The surface this binder covers is mostly greasy, with charges around it. Leucines on neighbouring strands form one patch, and a cysteine, a proline and another leucine add to it nearby, close to a glutamate and two arginines. The target is an mRNA interferase from Clostridia (possibly one domain of it), and the binder is a nanobody, a single antibody domain that makes contact mainly through its three CDR loops. Everything here is computed, not measured: the structures were predicted, and the effect of each edit was inferred from how convincing the model found the interface.

Target sequence: MKNNEKEPAIHRGDLFLADLGPGADGNRLLRPVLVIQNDIGNRFCDTVIVVPLTASFKAKRLLFSVLIPRGAETGLCGDHIALFSQIRTLPRSQFHPENRLGRSDANTMTQVDQAIQLSLGLSTLQKLQNRTRSRRKSS

Starting nanobody: QVQLVESGGGLVQPGGSLRLSCAASRSINSNHKVGWYRQAPGKERESVASHVNEGRIYYADSVKGRFTISRDNAKNTVYLQMNSLKPEDTAVYYCTTYDFDTYEQSWGQGTQVTVSS

Numbering runs straight along each chain, not by an antibody scheme. In the starting model, the binder's Tyr98 and Tyr103 covered the target's Leu17, Leu30, Arg31 and Pro32. Phe100 and Val52 met Leu101, with Phe100 also on Cys77, while Tyr58 and Ser47 sat by Pro97 and Glu98. Each variant below was built on the parent, meaning the best design so far.

The first variant was Tyr98Lys, in CDR3. The parent's tyrosine lay against the target's Leu17 and Leu30 and hydrogen-bonded to the backbone of Leu30. The variant's affinity for the target was estimated to be far lower than the parent's, so the parent stayed. The model could not settle on a placement for the lysine. A likely reason is that a charged side chain is a poor match for two leucines.

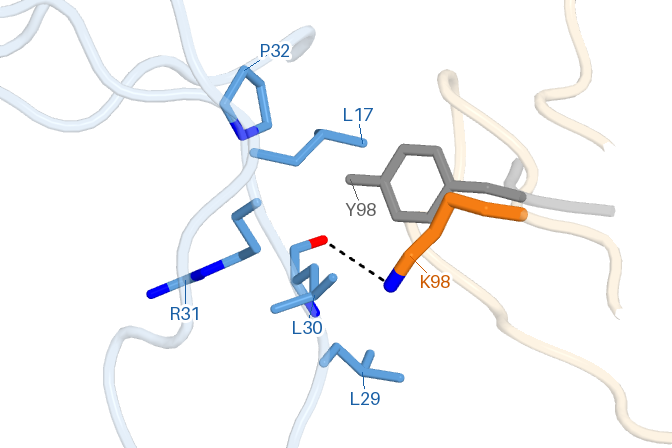
Tyr98Lys beside the target's Leu17, Leu30 and Pro32, with the old side chain in gray, the new one in orange and the target's residues in blue. The close-ups each come from a single predicted structure, whose polar contacts are dashed; the text goes by what most predictions agree on, which may be fewer bonds.

Next came Asn31Asp, in CDR1, where the asparagine only grazed the target's Cys77. The model said this edit left the interface with the target about as it was, and the parent was kept. Aspartate grazed Cys77 in the same way. Elsewhere, Tyr103 lost a hydrogen bond to the backbone of the target's Ala55. With so little contact at position 31, a small predicted effect is unsurprising.

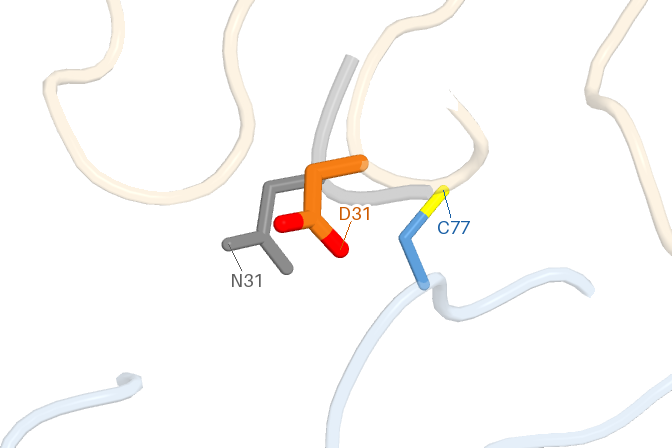
Asn31Asp near the target's Cys77.

Ser30Ala/Val52Thr/Tyr58Asn changed three residues at once. Ser30 brushed Cys77, Val52 lay on Leu101, and Tyr58 covered Pro97 and Glu98. On the target, this was a probable impairment, and a large one by prediction; the parent stayed. No reliable placement emerged, so there are no new contacts to read. Two of the edits put smaller or more polar groups where the parent had bulk, which may have hurt, but the trio can't be split.

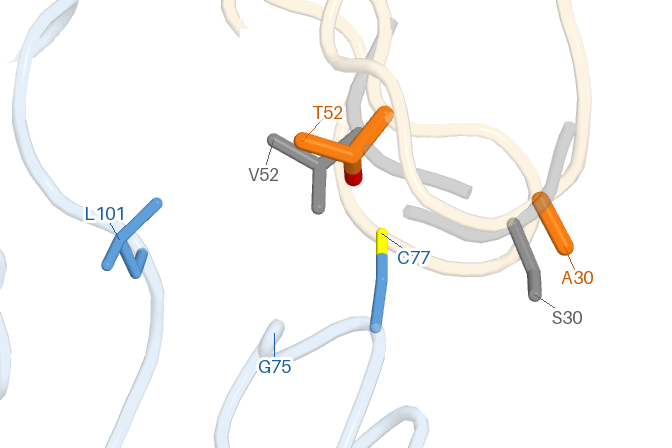
Val52Thr and Ser30Ala near the target's Gly75, Cys77 and Leu101.

Tyr58Lys/Tyr98Lys replaced two tyrosines, one over Pro97 and Glu98, the other over Leu17 and Leu30. Following these edits, the target was predicted to be bound much worse than by the parent, which was retained. The model again found no dependable pose. Lysine at 98 had fared just as badly alone, so this variant says little about lysine at 58.

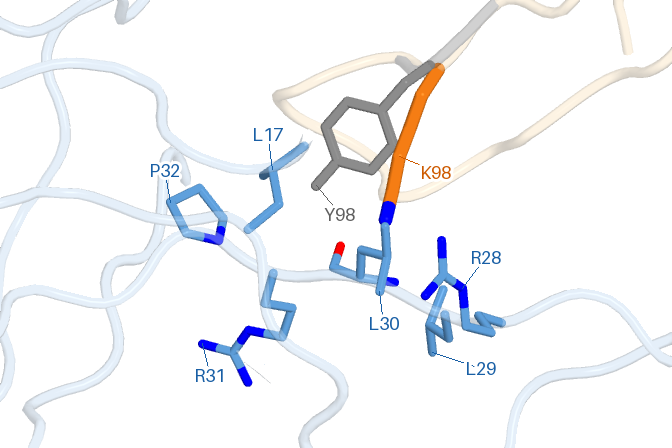
Tyr98Lys laid onto the parent's pose, near the target's Leu17, Leu30 and Pro32.

His32Phe, in CDR1, altered a histidine that just skimmed Cys77. What happened to predicted binding was that it went up, and the variant became the new parent. Phenylalanine made no lasting contact with the target, so the contacts do not explain the gain.

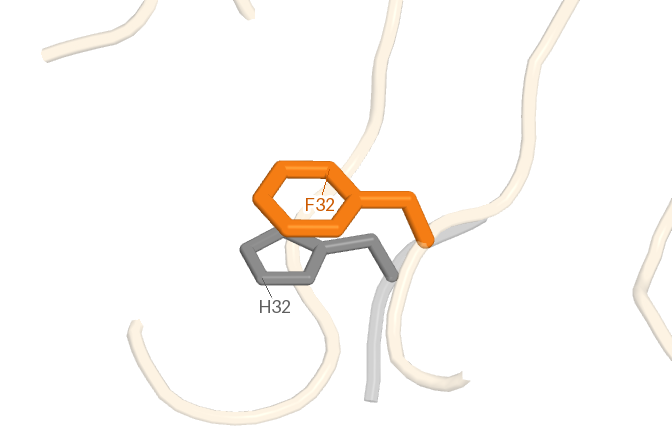
His32Phe, with no target residue close enough to be drawn.

Val52Ile/Gly55Arg/Tyr98Ile touched two loops. Val52 now made only light contact with Gly75, Cys77 and Leu101, Gly55 touched nothing, and Tyr98 held its place on Leu17 and Leu30. With the three edits applied, binding to the target was presumably enhanced, and this variant became the parent. The whole pose shifted. Ile52 moved onto Glu98, Arg55 lay on Ala72 and formed a salt bridge with Glu73, and Ile98 kept to Leu17 without the tyrosine's hydrogen bond. Asn31 now rested on Cys77, and Ser47 and Ser50 both hydrogen-bonded to Glu98, while Glu54 lost a salt bridge with the target's Arg70. Opposite charges plausibly helped at Arg55, but no single edit can take the credit.

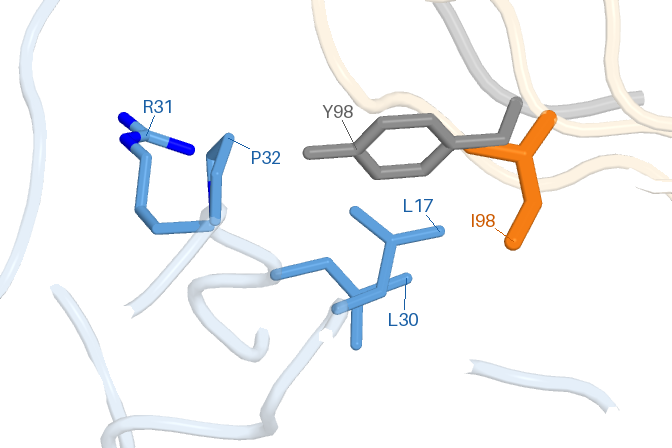
Tyr98Ile near the target's Leu17, Leu30, Arg31 and Pro32.

Arg56Asn, in CDR2, replaced an arginine that lay along the target's Arg100 and Leu101, despite the like charge of Arg100, and hydrogen-bonded to the backbone of Leu101. The variant's affinity was estimated to be far lower than the parent's, and the parent stood. Asparagine kept the hydrogen bond but not the broader contact. Around it, Ser50 lost its bond to Glu98, Asn53 lost one to the backbone of Leu101, and Ile52 slid from Glu98 to Leu101. The shorter side chain may have left this loop less well anchored in that parent.

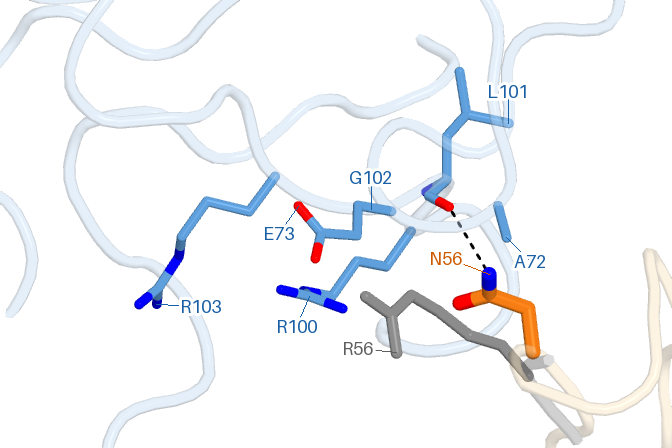
Arg56Asn near the target's Glu73, Arg100 and Leu101.

Phe100Tyr/Glu104Arg altered CDR3. Phe100 covered Cys77 and Leu101; Glu104 had no contact. The model said the pair strengthened the interface with the target, and the variant became the parent. Tyr100 kept both of the phenylalanine's contacts, and Arg104 formed a salt bridge with Asp25. That new pairing of opposite charges is the likelier source of the predicted gain, though the two edits were not tested apart.

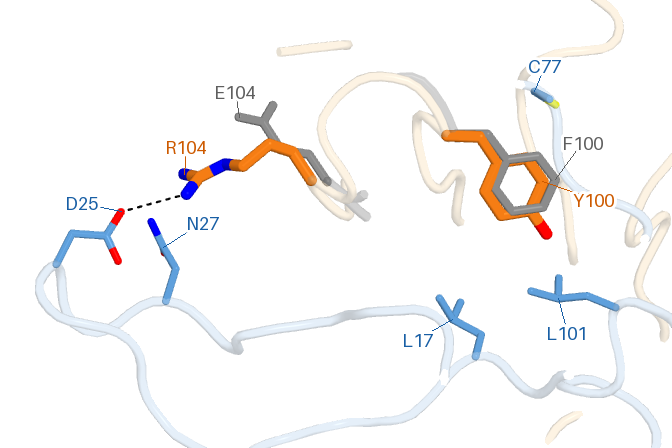
Phe100Tyr and Glu104Arg near the target's Asp25, Cys77 and Leu101.

Ser50Thr, in CDR2, changed a serine hydrogen-bonded to Glu98. On the target, this was a probable wash by the model's estimate, and the parent remained. Threonine, which also carries a hydroxyl, kept the bond. Nearby, Lys33 lost a hydrogen bond to the backbone of Glu98, while Ile52 gained contact with Leu101.

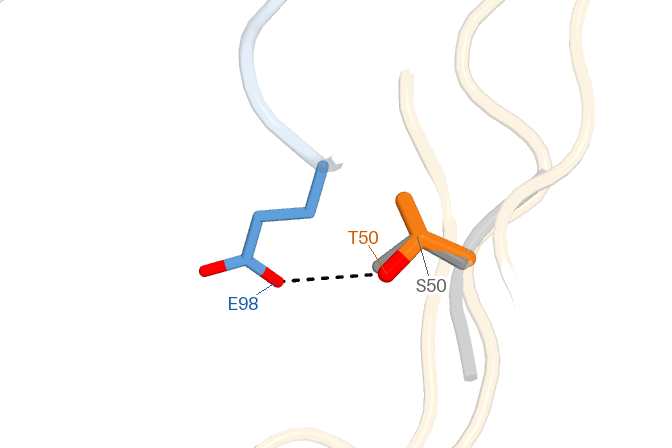
Ser50Thr beside the target's Glu98.

Asn29Leu/Arg56Asn/Thr102Val combined two positions that touched nothing with Arg56, which lay on Arg100 and Leu101. Following these edits, the target was predicted to be bound about as well as by the parent, which was kept. Asn56 hydrogen-bonded to the backbone of Leu101, and the other two new residues touched nothing. Arg56Asn had looked very costly in an earlier parent; whether the changed background or the companion edits softened it here, the contacts do not say.

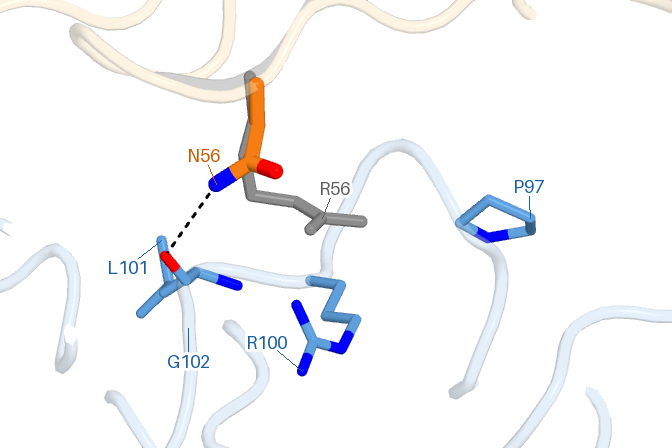
Arg56Asn near the target's Pro97, Arg100 and Leu101.

Lys33Ala/Ser50Met/Arg55Leu removed three polar side chains. Lys33 had a salt bridge with Glu98 and a hydrogen bond to Asn99, Ser50 a hydrogen bond to Glu98, and Arg55 lay on Ala72. What happened to predicted binding was that it went down, a long way, and the parent stayed. The model had no trustworthy pose to offer. Leaving Glu98 without two polar partners is a plausible cause, but the edits cannot be separated.

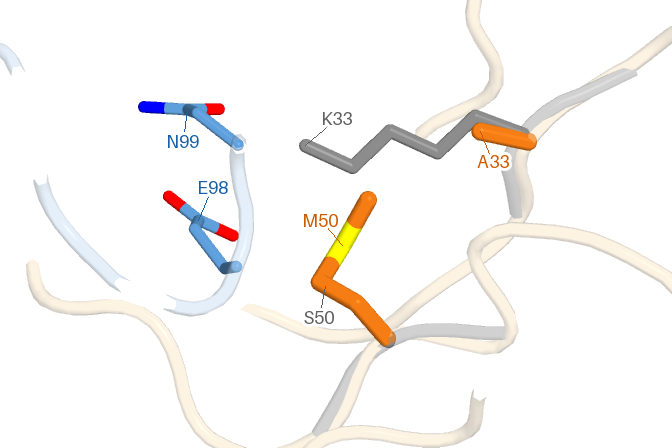
Lys33Ala and Ser50Met laid onto the parent's pose, near the target's Glu98 and Asn99.

Tyr58Arg, in CDR2, replaced a tyrosine that covered His96, Pro97 and Glu98 and hydrogen-bonded to His96. With it applied, binding to the target was presumably much reduced, and the parent held. Arginine did form a salt bridge with Glu98, but the contacts with His96 and Pro97 were gone, and Lys33 and Asn53 each lost a hydrogen bond. The new charge pair apparently did not make up for the lost aromatic ring.

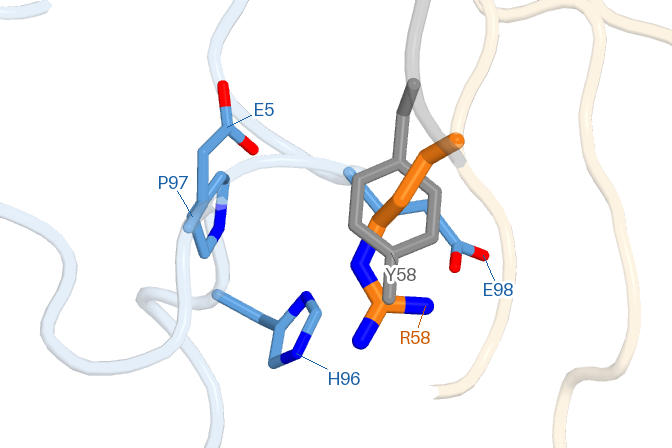
Tyr58Arg near the target's His96, Pro97 and Glu98.

Tyr100Gly stripped the side chain from a CDR3 tyrosine resting on Cys77 and Leu101. The variant's affinity was estimated to be lower than the parent's, so the parent stayed. Glycine touched nothing, and the likely cost was simply the lost bulk over a greasy spot.

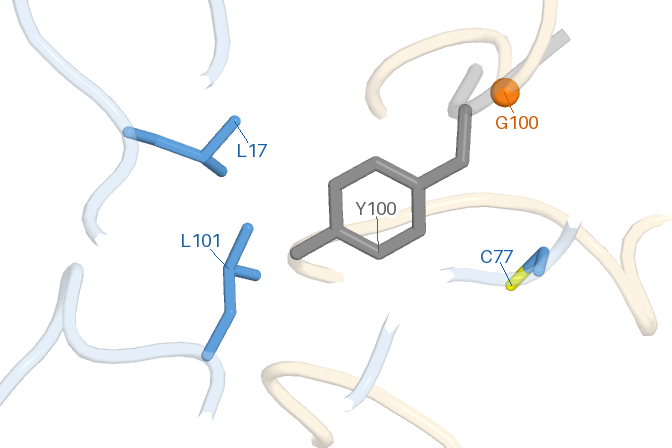
Tyr100Gly near the target's Leu17, Cys77 and Leu101.

Arg55Asn/Arg56Met/Tyr100Lys changed residues lying on Ala72, on Arg100 and Leu101, and on Cys77 and Leu101, in that order. The model said the trio badly weakened the interface with the target; the parent was kept. Asn55 touched nothing, Met56 held both of the arginine's contacts, and Lys100 kept Cys77 but lost Leu101. A charged lysine in place of an aromatic ring may be part of the trouble, though the edits came together.

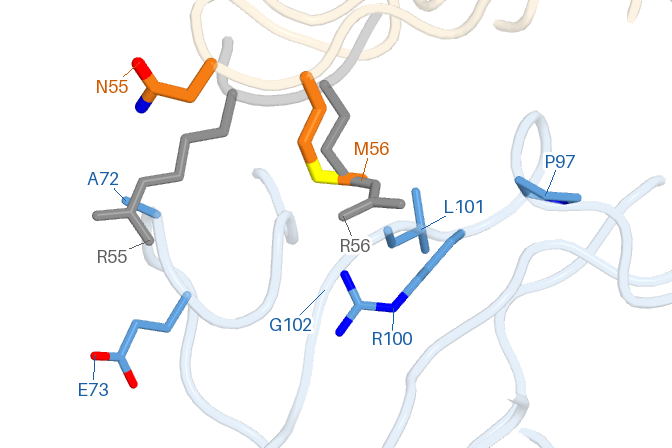
Arg56Met and Arg55Asn near the target's Ala72, Arg100 and Leu101.

Arg56Asn/Ile98Tyr/Arg104Asp altered the arginine on Arg100 and Leu101, the isoleucine on Leu17 and Leu30, and the arginine paired with Asp25. On the target, this was a probable impairment, predicted to be large, and the parent remained. Tyr98 regained the hydrogen bond to the backbone of Leu30, and Asn56 bonded to that of Leu101, but Asp104 made no contact and Tyr103 came away from Leu17 and Leu30. Swapping a positive charge for a negative one near Asp25 is a plausible culprit, not an isolated one.

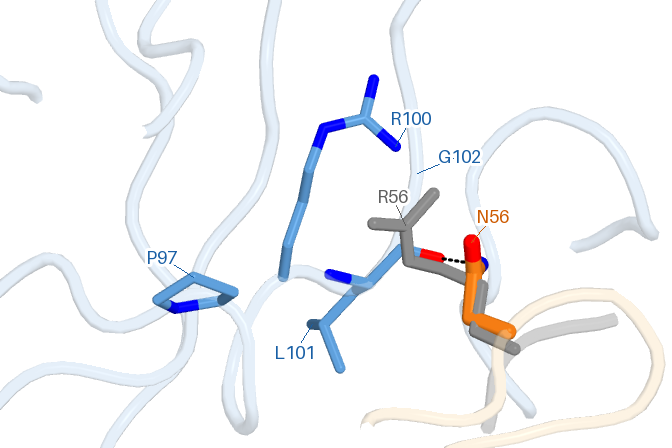
Arg56Asn near the target's Pro97, Arg100 and Leu101.

Ile52Met, in CDR2, changed an isoleucine lying against Glu98. Following this edit, the target was predicted to be bound worse than by the parent, which stayed in place. Methionine kept the contact with Glu98, but neighbours lost theirs: Asn53 its bond to Leu101's backbone, Arg56 its hold on Arg100, and Tyr58 its contact with Pro97. Methionine's greater flexibility may have unsettled the loop.

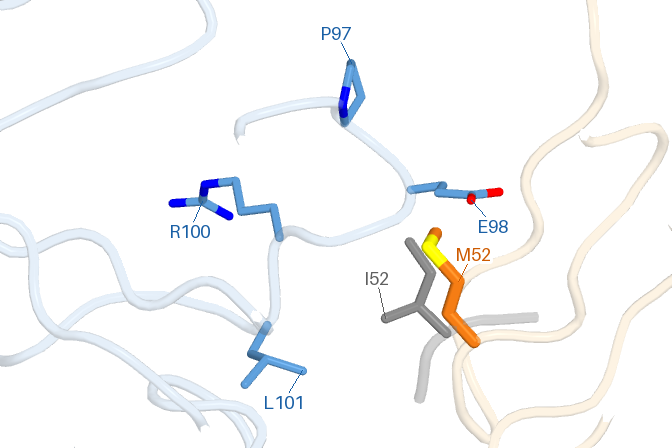
Ile52Met near the target's Pro97, Glu98, Arg100 and Leu101.

Lys33Thr/Asn53Ser/Tyr58Lys changed the lysine paired with Glu98, the asparagine bonded to the backbone of Leu101, and the tyrosine over His96, Pro97 and Glu98. What happened to predicted binding was that it dropped sharply, and the parent was unchanged. No clear pose came out. Losing the tyrosine's ring fits the earlier result at 58, but the other two edits may share the blame.

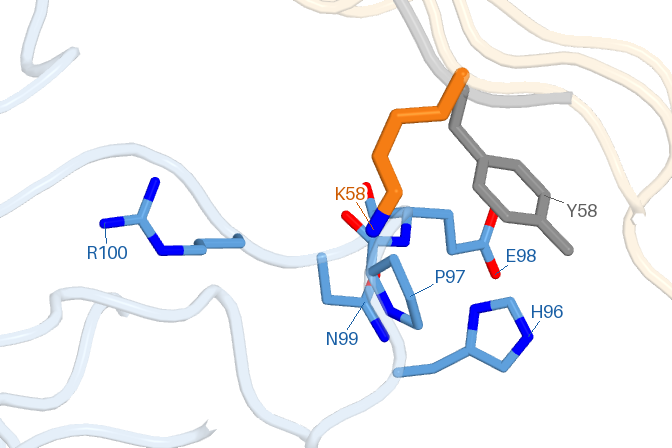
Tyr58Lys laid onto the parent's pose, near the target's His96, Pro97 and Glu98.

That leaves the Phe100Tyr/Glu104Arg variant as the best of the run, predicted to bind far better than the starting nanobody. It carries His32Phe, Val52Ile, Gly55Arg, Tyr98Ile, Phe100Tyr and Glu104Arg.

Best design: QVQLVESGGGLVQPGGSLRLSCAASRSINSNFKVGWYRQAPGKERESVASHINERRIYYADSVKGRFTISRDNAKNTVYLQMNSLKPEDTAVYYCTTIDYDTYRQSWGQGTQVTVSS

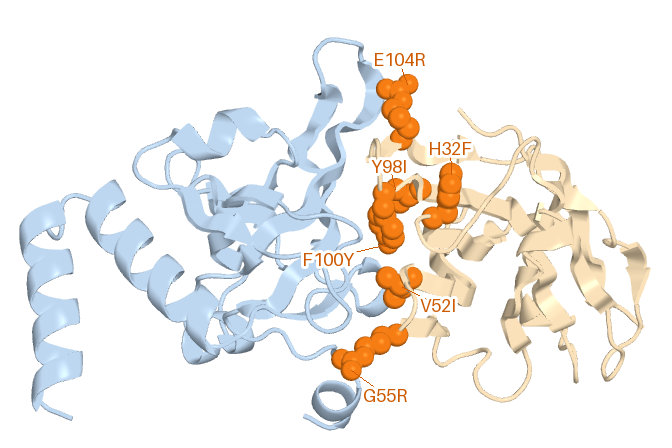
The whole complex, with the target in pale blue, the binder in pale orange and the side chains that differ from the start as orange spheres.

What the predictions favor is a binder that matches each part of this surface in kind. Over Leu17 and Leu30, position 98 wants an uncharged, greasy or aromatic side chain; isoleucine and tyrosine both sat there, while lysine alone was very costly. Over Cys77 and Leu101, position 100 wants an aromatic ring, and glycine alone was worse. Position 58 wants its tyrosine over His96 and Pro97, since even an arginine that paired with Glu98 fell far short. Position 52 favors isoleucine over methionine.

Around that core, Glu98 appears to want polar or positive partners, such as Lys33 and a hydroxyl at 50, where serine and threonine did equally well. Arginine at 104, facing Asp25, and at 55, near Ala72 and Glu73, look favorable, but both arrived alongside other edits. Position 56 is unsettled, because asparagine there was very costly in one parent and harmless, with companions, in another. The things to avoid are charge against the leucines, lost bulk over Cys77 and Leu101, and any trade of Tyr58's ring for a charge.